# Design review: a helical minibinder against HapK

Target, the REDY-like protein HapK from Bacillaceae: MIYKAYFLFNLASGKTVEEYEKWSIEVNHPAAGRVESIQEFHDYKTVATLDGSMPAYQIIEEILISDVEKYKKDITAPEMAGFSEEWGSWVSDWICILTERVA

Starting design, an 82-residue minibinder: NERLERLKRILEELEPIAEALLDMLFEIQELYYEAQDNGDEDSATAFREQYEAAMEAFFALMRAIWELEKEAKEEEEEEEEQ

Computed backbone of the complex, before any changes:
Amino acid sequence: MIYKAYFLFNLASGKTVEEYEKWSIEVNHPAAGRVESIQEFHDYKTVATLDGSMPAYQIIEEILISDVEKYKKDITAPEMAGFSEEWGSWVSDWICILTERVA
Amino acid sequence: NERLERLKRILEELEPIAEALLDMLFEIQELYYEAQDNGDEDSATAFREQYEAAMEAFFALMRAIWELEKEAKEEEEEEEEQ
Repeated sequence: MIYKAYFLFNLASGKTVEEYEKWSIEVNHPAAGRVESIQEFHDYKTVATLDGSMPAYQIIEEILISDVEKYKKDITAPEMAGFSEEWGSWVSDWICILTERVA
Repeated sequence: NERLERLKRILEELEPIAEALLDMLFEIQELYYEAQDNGDEDSATAFREQYEAAMEAFFALMRAIWELEKEAKEEEEEEEEQ
């Protein structure tokens, strides 16, 4: 089943959004392009809420996943362990929301 | 090479464990949102704490897998050079 996944997260202590942007462009986005189950990958920094309150998360990462079970296998494979661990070193408070298109 | 074969076997066994931990992270997230939706703040707090602990365990395991994978690669390279 194909899902649009949204990873919402804050950065680990001592990391800045600017540092994450550079790392995402140079490392994370290219690495995601090599993951078979990831069909689309976009990183967004949050700017503001419409009512002026502080966004709860600094980053929203949008991923089109062809098969969620394959995705779980792909990112836990030994050859991907370094990338998974590196992503983990950037993030705190992450959640993943799987969505199906309804309209 | 016995050492290389043992390293590969350990990696093969750890992979489904890492996948299971990731499954648990997603399940705990669902429980957290269910508790929030029901207004059950005590359960939501507990699930959040459990999620954070599971997250630490998952990335610690991924680090261990990474180190073992590096060791296995070094062993393969030494064997090929011999």

The site on HapK combines a largely helical stretch, from Glu69 to Gly88, with a strand running from Ser92 through Cys96. Both binder helices lie across it, reaching from the target's Pro78 at one end to its strand at the other. All structures and binding effects here are computed estimates that still need experimental confirmation.

Each variant is made from the working design, the best so far, and compared with it. Replacements carry forward only where stated.

## The central contacts and the strand

The first variant combines F26V and M62F. Binder Phe26 rests against the target's Lys72, Trp94 and Cys96, and Met62 against its Thr76, Ala81 and Ser84. The predicted verdict is a severely impaired binder. No reliable bound arrangement emerges; valine may leave a hollow, or the rigid ring at 62 may crowd the target.

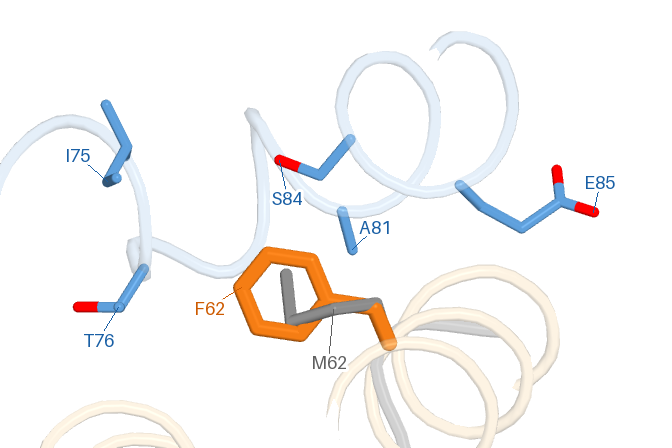
M62F beside target Thr76, Ala81 and Ser84, with the old side chain gray, the new one orange and target residues blue. Dashes in these pictures mark polar contacts in a single prediction; the text counts only contacts that most of the models share.

R48H replaces the arginine that forms a salt bridge with target Asp93, while E52M changes a residue with no lasting contact. With both, the complex is expected to be less stable. His48 only grazes Asp93, as Met52 does target Ser92. A shorter, mostly neutral histidine is probably a poor substitute in the ion pair.

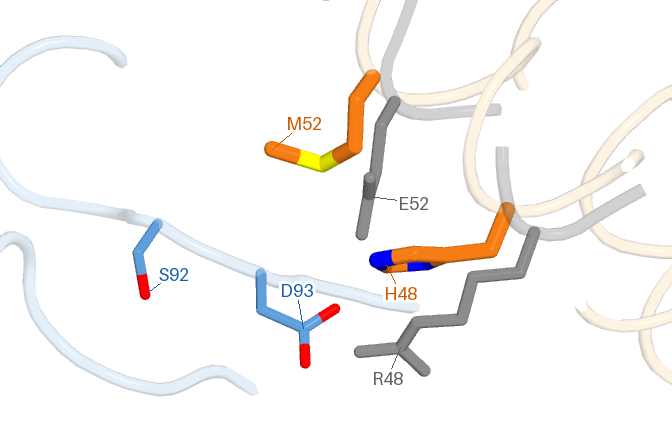
R48H and E52M near target Ser92 and Asp93.

E52M next accompanies M55I, which alters the methionine lying against target Trp94. In silico, affinity falls far below that of the working design. The binder cannot be placed with confidence. Isoleucine branches close to the backbone and may fit the tryptophan less readily than flexible methionine.

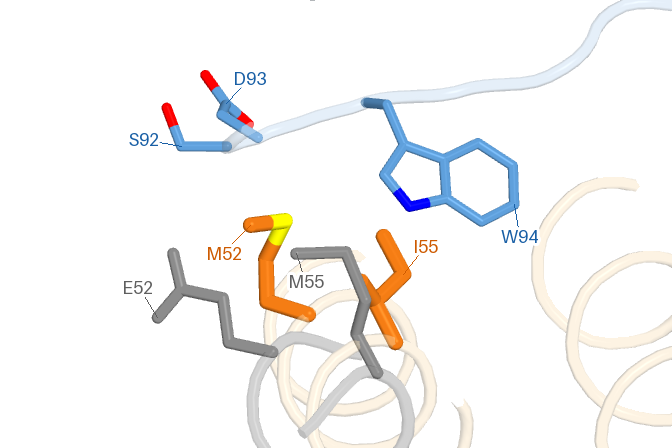
M55I and E52M with target Ser92, Asp93 and Trp94.

F26L removes the ring touching target Lys72, Trp94 and Cys96, and R48H again changes the partner of target Asp93. In the calculations, the pair appears to compromise binding badly. No dependable complex is found, so the cost cannot be divided between reduced packing and the missing charge.

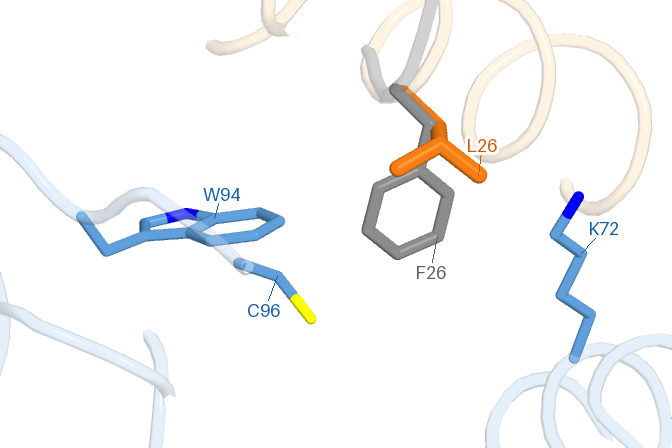
F26L overlaid on the earlier design's pose, beside target Lys72, Trp94 and Cys96.

## The surface from target Lys72 to Glu85

E15M and A18H change neighbors on the first helix, where Glu15 touches target Ala77 and Pro78, and Ala18 meets target Thr76. The computed verdict is a much poorer binder. Its placement is uncertain, but histidine plausibly needs more room than the alanine site offers.

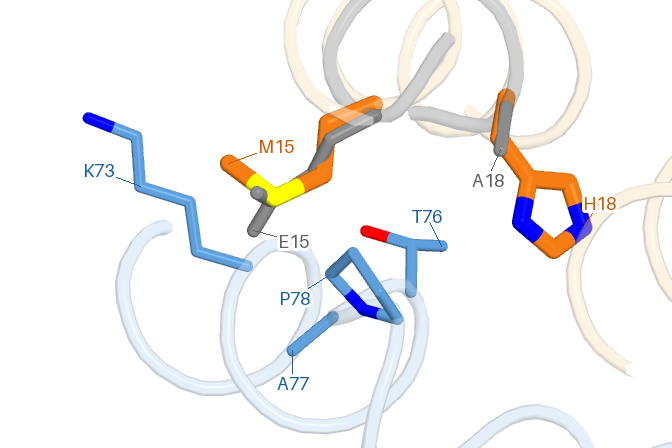
E15M and A18H facing target Thr76, Ala77 and Pro78.

L22Y enlarges the leucine seated on target Lys72 and Ile75, and R48I removes the charge paired with target Asp93. Assuming the binder acquires both, the modelled complex is less stable. There is no trustworthy geometry to inspect, though crowding at 22 and loss of the salt bridge are both reasonable suspects.

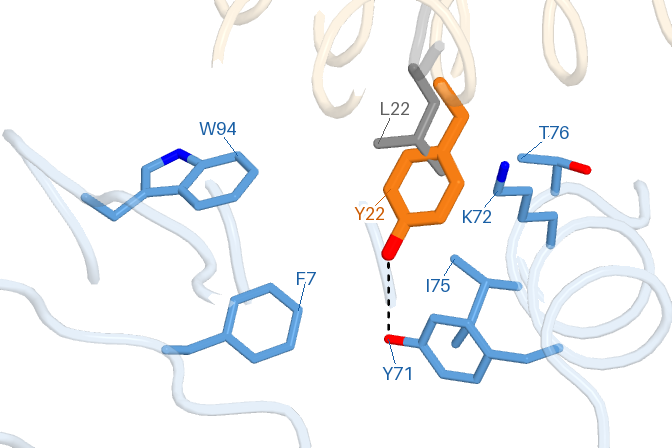
L22Y among target Tyr71, Lys72, Ile75 and Trp94.

E15L changes the contact with target Ala77 and Pro78, while R63K shortens the side chain that forms a salt bridge with target Glu85. Computed affinity declines sharply. No convincing binding mode remains, and the contacts do not explain so large an effect.

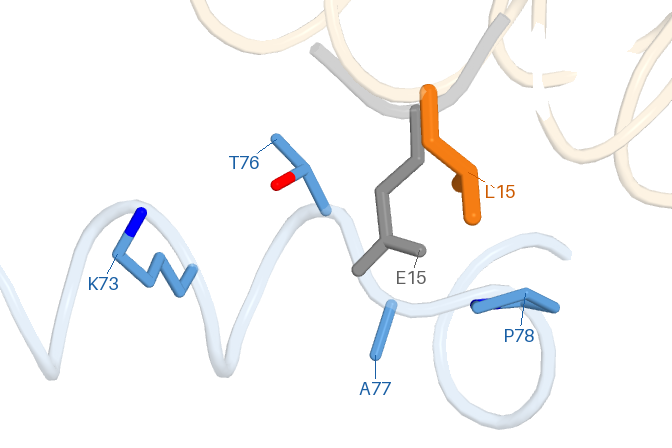
E15L near target Ala77 and Pro78.

R9E reverses a charge with no steady target partner, and W66S removes a large ring covering target Ala81, Gly82 and Glu85. The pair appears to boost predicted binding, and both replacements join the working design. Ser66 touches only Ala81, and Glu9 stays out of contact. The tryptophan may have fitted awkwardly, or the charge reversal may help indirectly; neither is tested alone.

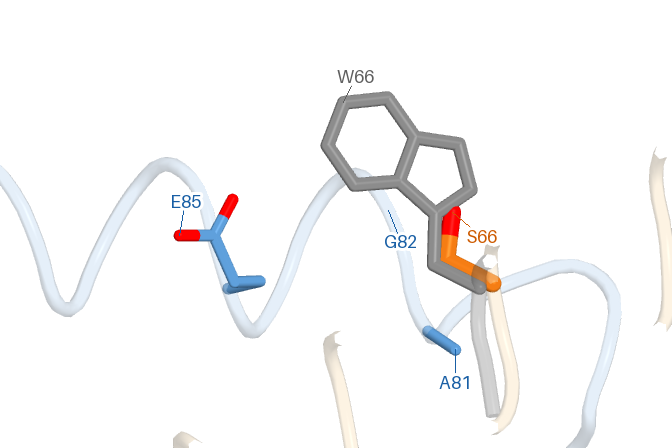
W66S opposite target Ala81, Gly82 and Glu85.

## The target's lysines and the surroundings of Trp94

E19W replaces a glutamate that now pairs with target Lys73 while sitting near the like charge of target Glu69. Alongside it, Q29L replaces a glutamine that touches target Ile95 and hydrogen-bonds to the backbone of Trp94 and Cys96. The prediction is a greatly impaired binder, with no settled placement. Leucine cannot make those hydrogen bonds, which is a likely cost, and the bulky tryptophan may add another.

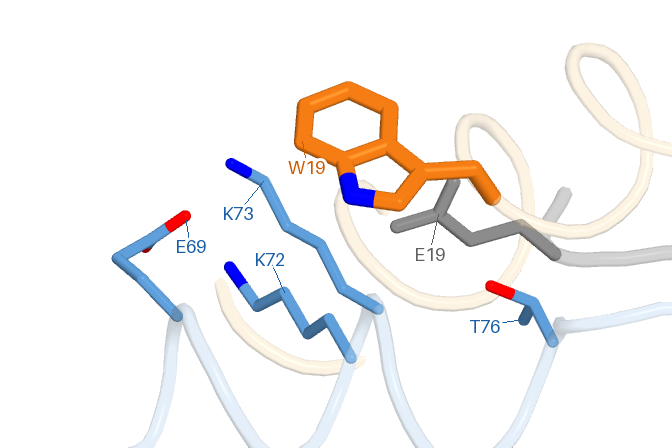
E19W beside target Glu69, Lys72 and Lys73.

E19Q neutralizes the partner of target Lys73, and F26V shrinks the residue now resting on target Lys72 and Cys96. With these replacements, the complex is expected to be far less stable. Its arrangement is unresolved. Both variants containing Val26 fare badly, suggesting that valine is too short or suits the helix poorly, although it is never isolated.

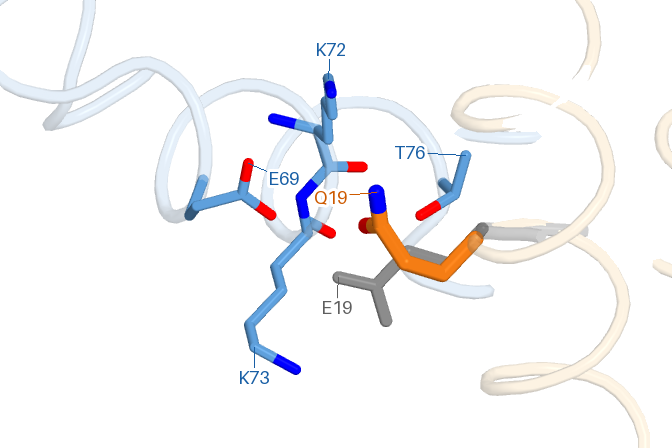
E19Q superimposed on the earlier design's pose, near target Glu69 and Lys73.

F59Y adds a hydroxyl to the ring against target Ser84, Trp87 and Gly88, while R63Y replaces the arginine paired with target Glu85. In silico, affinity is about level with the working design, which is retained. Tyr59 keeps the packing and adds a hydrogen bond to target Trp94; Tyr63 touches Glu85 without a salt bridge. The gain and loss may cancel, or both may be small.

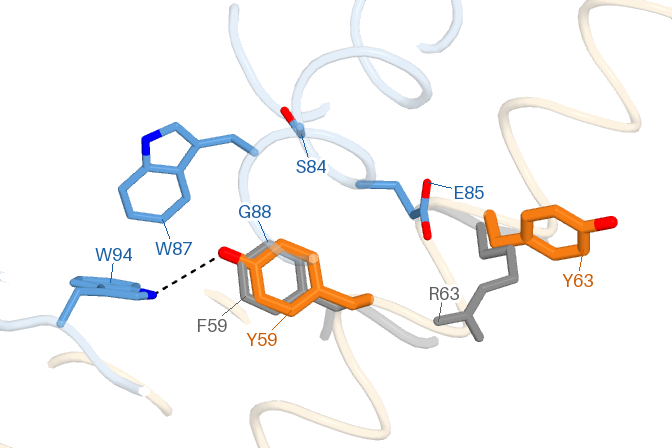
F59Y and R63Y with target Ser84, Glu85, Trp87 and Trp94.

E15S shortens a residue touching target Pro78, and M55K puts a charge where methionine meets target Trp94. As modelled, the pair appears to weaken binding. Both contacts persist, but the surroundings shift. Binder Leu25, Phe26 and Gln29 lose their packing against target Trp94, Cys96 and Ile95, respectively. Meanwhile, Phe26 reaches target Leu98, Phe59 meets target Trp94, and Ser66 hydrogen-bonds to target Glu85. Lysine may be unsettling the nonpolar cluster along the strand.

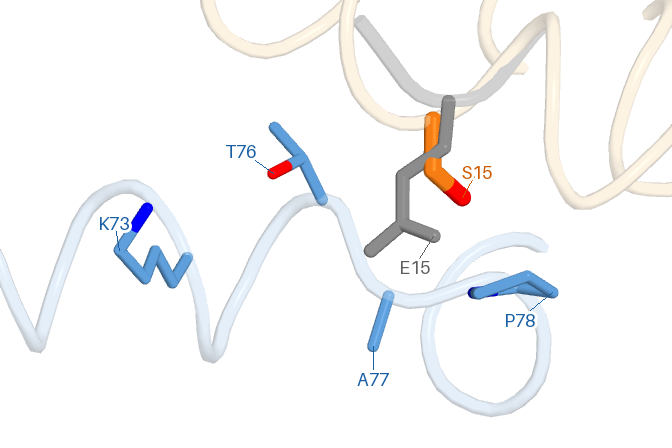
E15S beside target Ala77 and Pro78.

## Around target Ile75 and Pro78

L11M changes a leucine that now just brushes target Pro78, and L22D puts an acid at the contact with target Lys72 and Ile75. The computed verdict is a far weaker binder. No clear bound structure results. Burying a short, charged side chain against isoleucine seems the likelier problem.

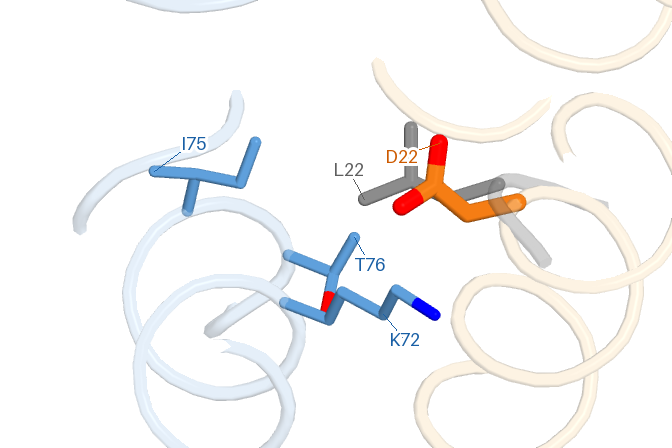
L22D laid onto the earlier design's pose, with target Lys72, Ile75 and Thr76.

A18G removes the methyl group against target Thr76, while D23N neutralizes an aspartate paired with target Lys72 but close to target Glu69. Given both, the complex is predicted to be about as stable as before, and neither is kept. Gly18 scarcely reaches Thr76, and Asn23 lies against Lys72 with a hydrogen bond. Relief of charge repulsion may offset the lost salt bridge and packing.

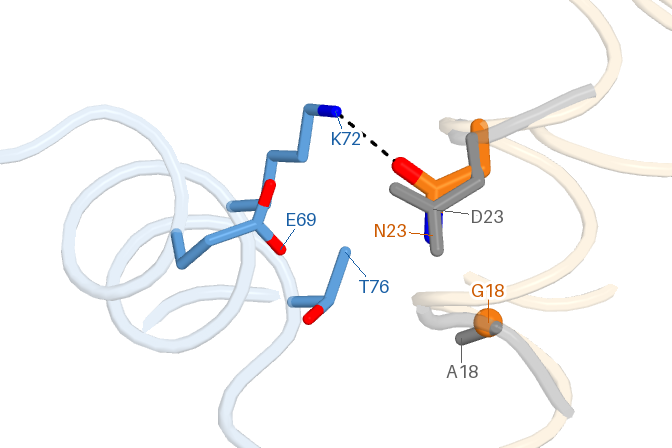
D23N and A18G near target Glu69, Lys72 and Thr76.

R63K again alters the salt bridge partner of target Glu85, this time with E69Y, which replaces the binder's own Glu69 against target Pro78. Computed affinity improves, and both replacements carry forward. Lys63 touches Glu85 without the salt bridge, while Tyr69 covers target Pro78 and Glu79. Aromatic rings often sit well on proline, making tyrosine a plausible but unproven source of the gain. Lys63 is evidently tolerable here, which casts suspicion on E15L in the earlier pairing.

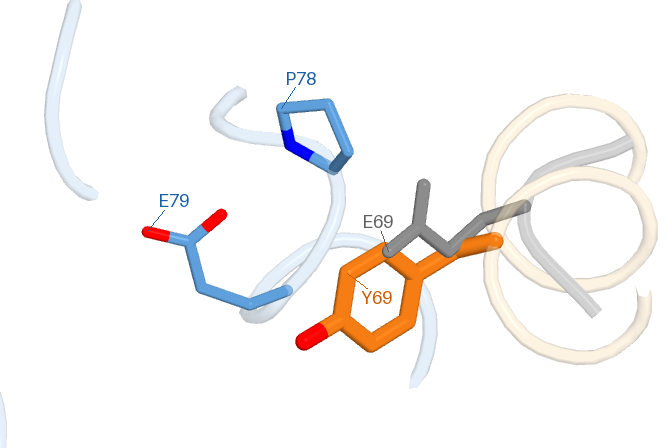
Binder replacement E69Y beside target Pro78 and Glu79.

L22E introduces a longer acid against target Lys72 and Ile75, and K63N shortens the residue touching target Glu85. The calculations point to a severe loss of binding. They yield no reliable placement, but the parallel with Asp22 suggests that the nearby lysine cannot compensate for burying an acid.

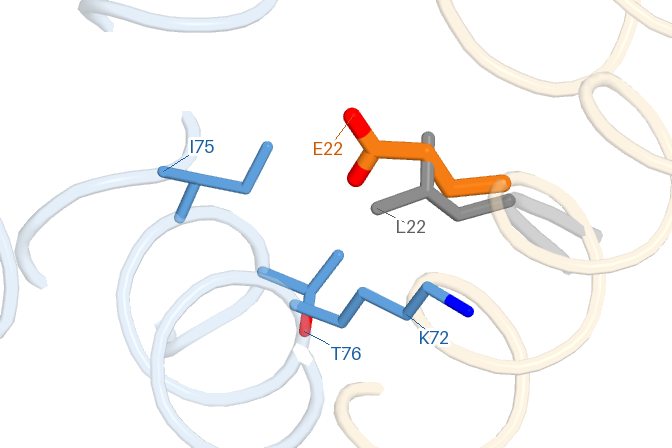
L22E mapped onto the earlier design's pose, near target Lys72, Ile75 and Thr76.

## Between the target's helices and strand

F26I, Y51L and M62R come together. Phe26 touches target Lys72, Trp94 and Cys96; Tyr51 lies against and hydrogen-bonds to Trp94, including its backbone; and Met62 spans target Thr76, Ala81, Ser84 and Glu85. The predicted verdict is a heavily impaired binder. Ile26 merely skims Lys72, and Leu51 has no steady contact. Arg62 hydrogen-bonds to Ser84 and the target backbone from Ile75 to Ala77, while binder Leu22 gains Thr76 and Glu19 loses its packing on target Lys73. The new bonds apparently cannot repay the lost strand contacts and the possible cost of burying arginine.

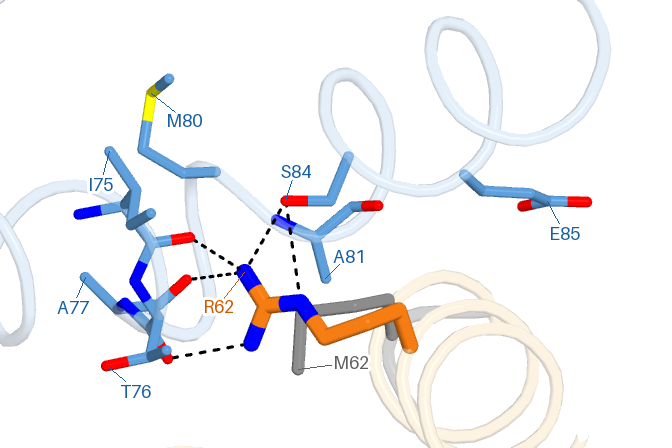
M62R among target Ile75, Thr76, Ala77, Ala81 and Ser84.

E19L replaces the salt bridge partner of target Lys73, F26L the ring on target Lys72, Trp94 and Cys96, and E52M a residue without steady contact. With all three, the complex is expected to be more stable, and this becomes the working design. Leu19 lies along both lysines, Leu26 keeps Trp94, and Met52 grazes target Ser92 and Asp93, although Gln29 loses its hydrogen bond to Cys96. Leu19 may suit the lysines' hydrocarbon stems, and removing the glutamates may ease repulsion from target Glu69 and Asp93. F26L and E52M both appeared in poorer variants, so their value may depend on the accompanying replacements.

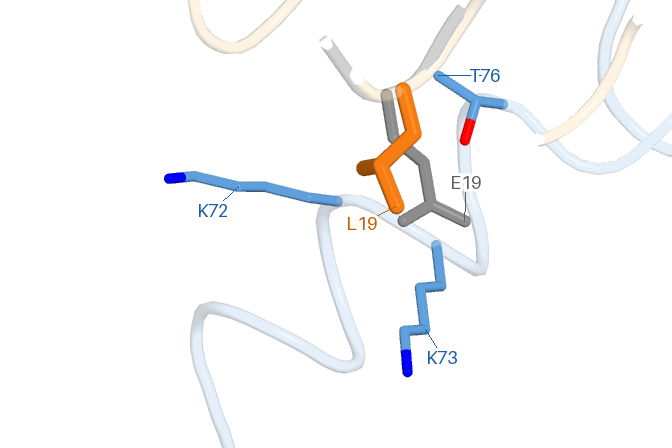
E19L alongside target Lys72, Lys73 and Thr76.

E13T changes a residue outside the interface, Y51R the tyrosine bonded to the backbone of target Trp94, and M62L the methionine across target Thr76, Ala81, Ser84 and Glu85. In silico, affinity is on par with the working design, which stays unchanged. Thr13 remains out of contact, Arg51 keeps the backbone bond and pairs with target Asp93, and Leu62 retains only Ala81 and Ser84. Binder Leu25 gains contact with Trp94, but Gln29 loses its bond there and Tyr33 leaves target Ile95. These gains and losses plausibly balance.

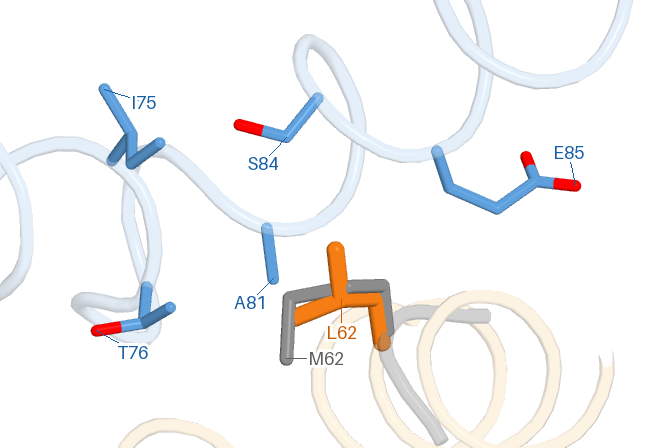
M62L near target Thr76, Ala81, Ser84 and Glu85.

## The whole interface

The best design carries R9E, E19L, F26L, E52M, R63K, W66S and E69Y. It is predicted to bind far better than the starting design, with a confidently modelled interface.

Final sequence: NERLERLKEILEELEPIALALLDMLLEIQELYYEAQDNGDEDSATAFREQYMAAMEAFFALMKAISELYKEAKEEEEEEEEQ

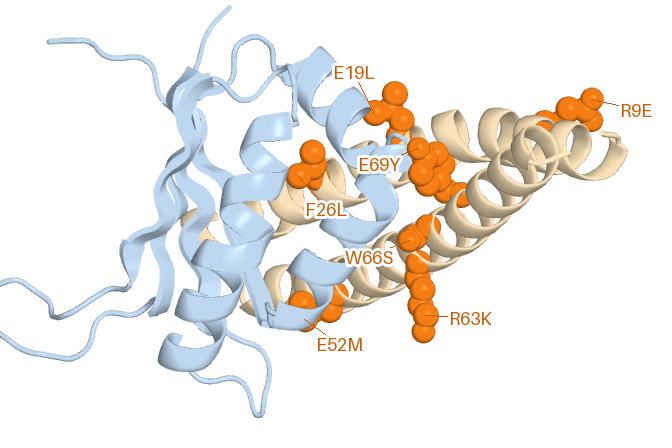
The final complex, with the target pale blue, the binder pale orange and side chains that differ from the start as orange spheres.

The predictions favor a nonpolar center against HapK's helices: binder Leu22 on target Ile75, a small residue at 18 and Phe58 on target Thr76, an aromatic ring at 59 by target Trp87, and methionine or leucine at 62 on target Ala81. Along the strand, they favor binder Leu26 and Met55 against target Trp94, Tyr33 on target Ile95, side chains at 29 and 51 that hydrogen-bond to the target backbone, and Arg48 opposite target Asp93. At the margins, the preferred combination places leucine at 19 along the target's lysines, serine at 66, and tyrosine at 69 over target Pro78, which binder Leu11, Glu15 and Ile65 also touch.

The predictions argue against acids or tyrosine at 22, valine or isoleucine at 26, isoleucine or lysine at 55, bulk at 18, phenylalanine or arginine at 62, and giving up the polar contacts with the strand. Because every variant combines replacements, these preferences remain inferences, strongest where several variants agree, as at positions 22 and 26.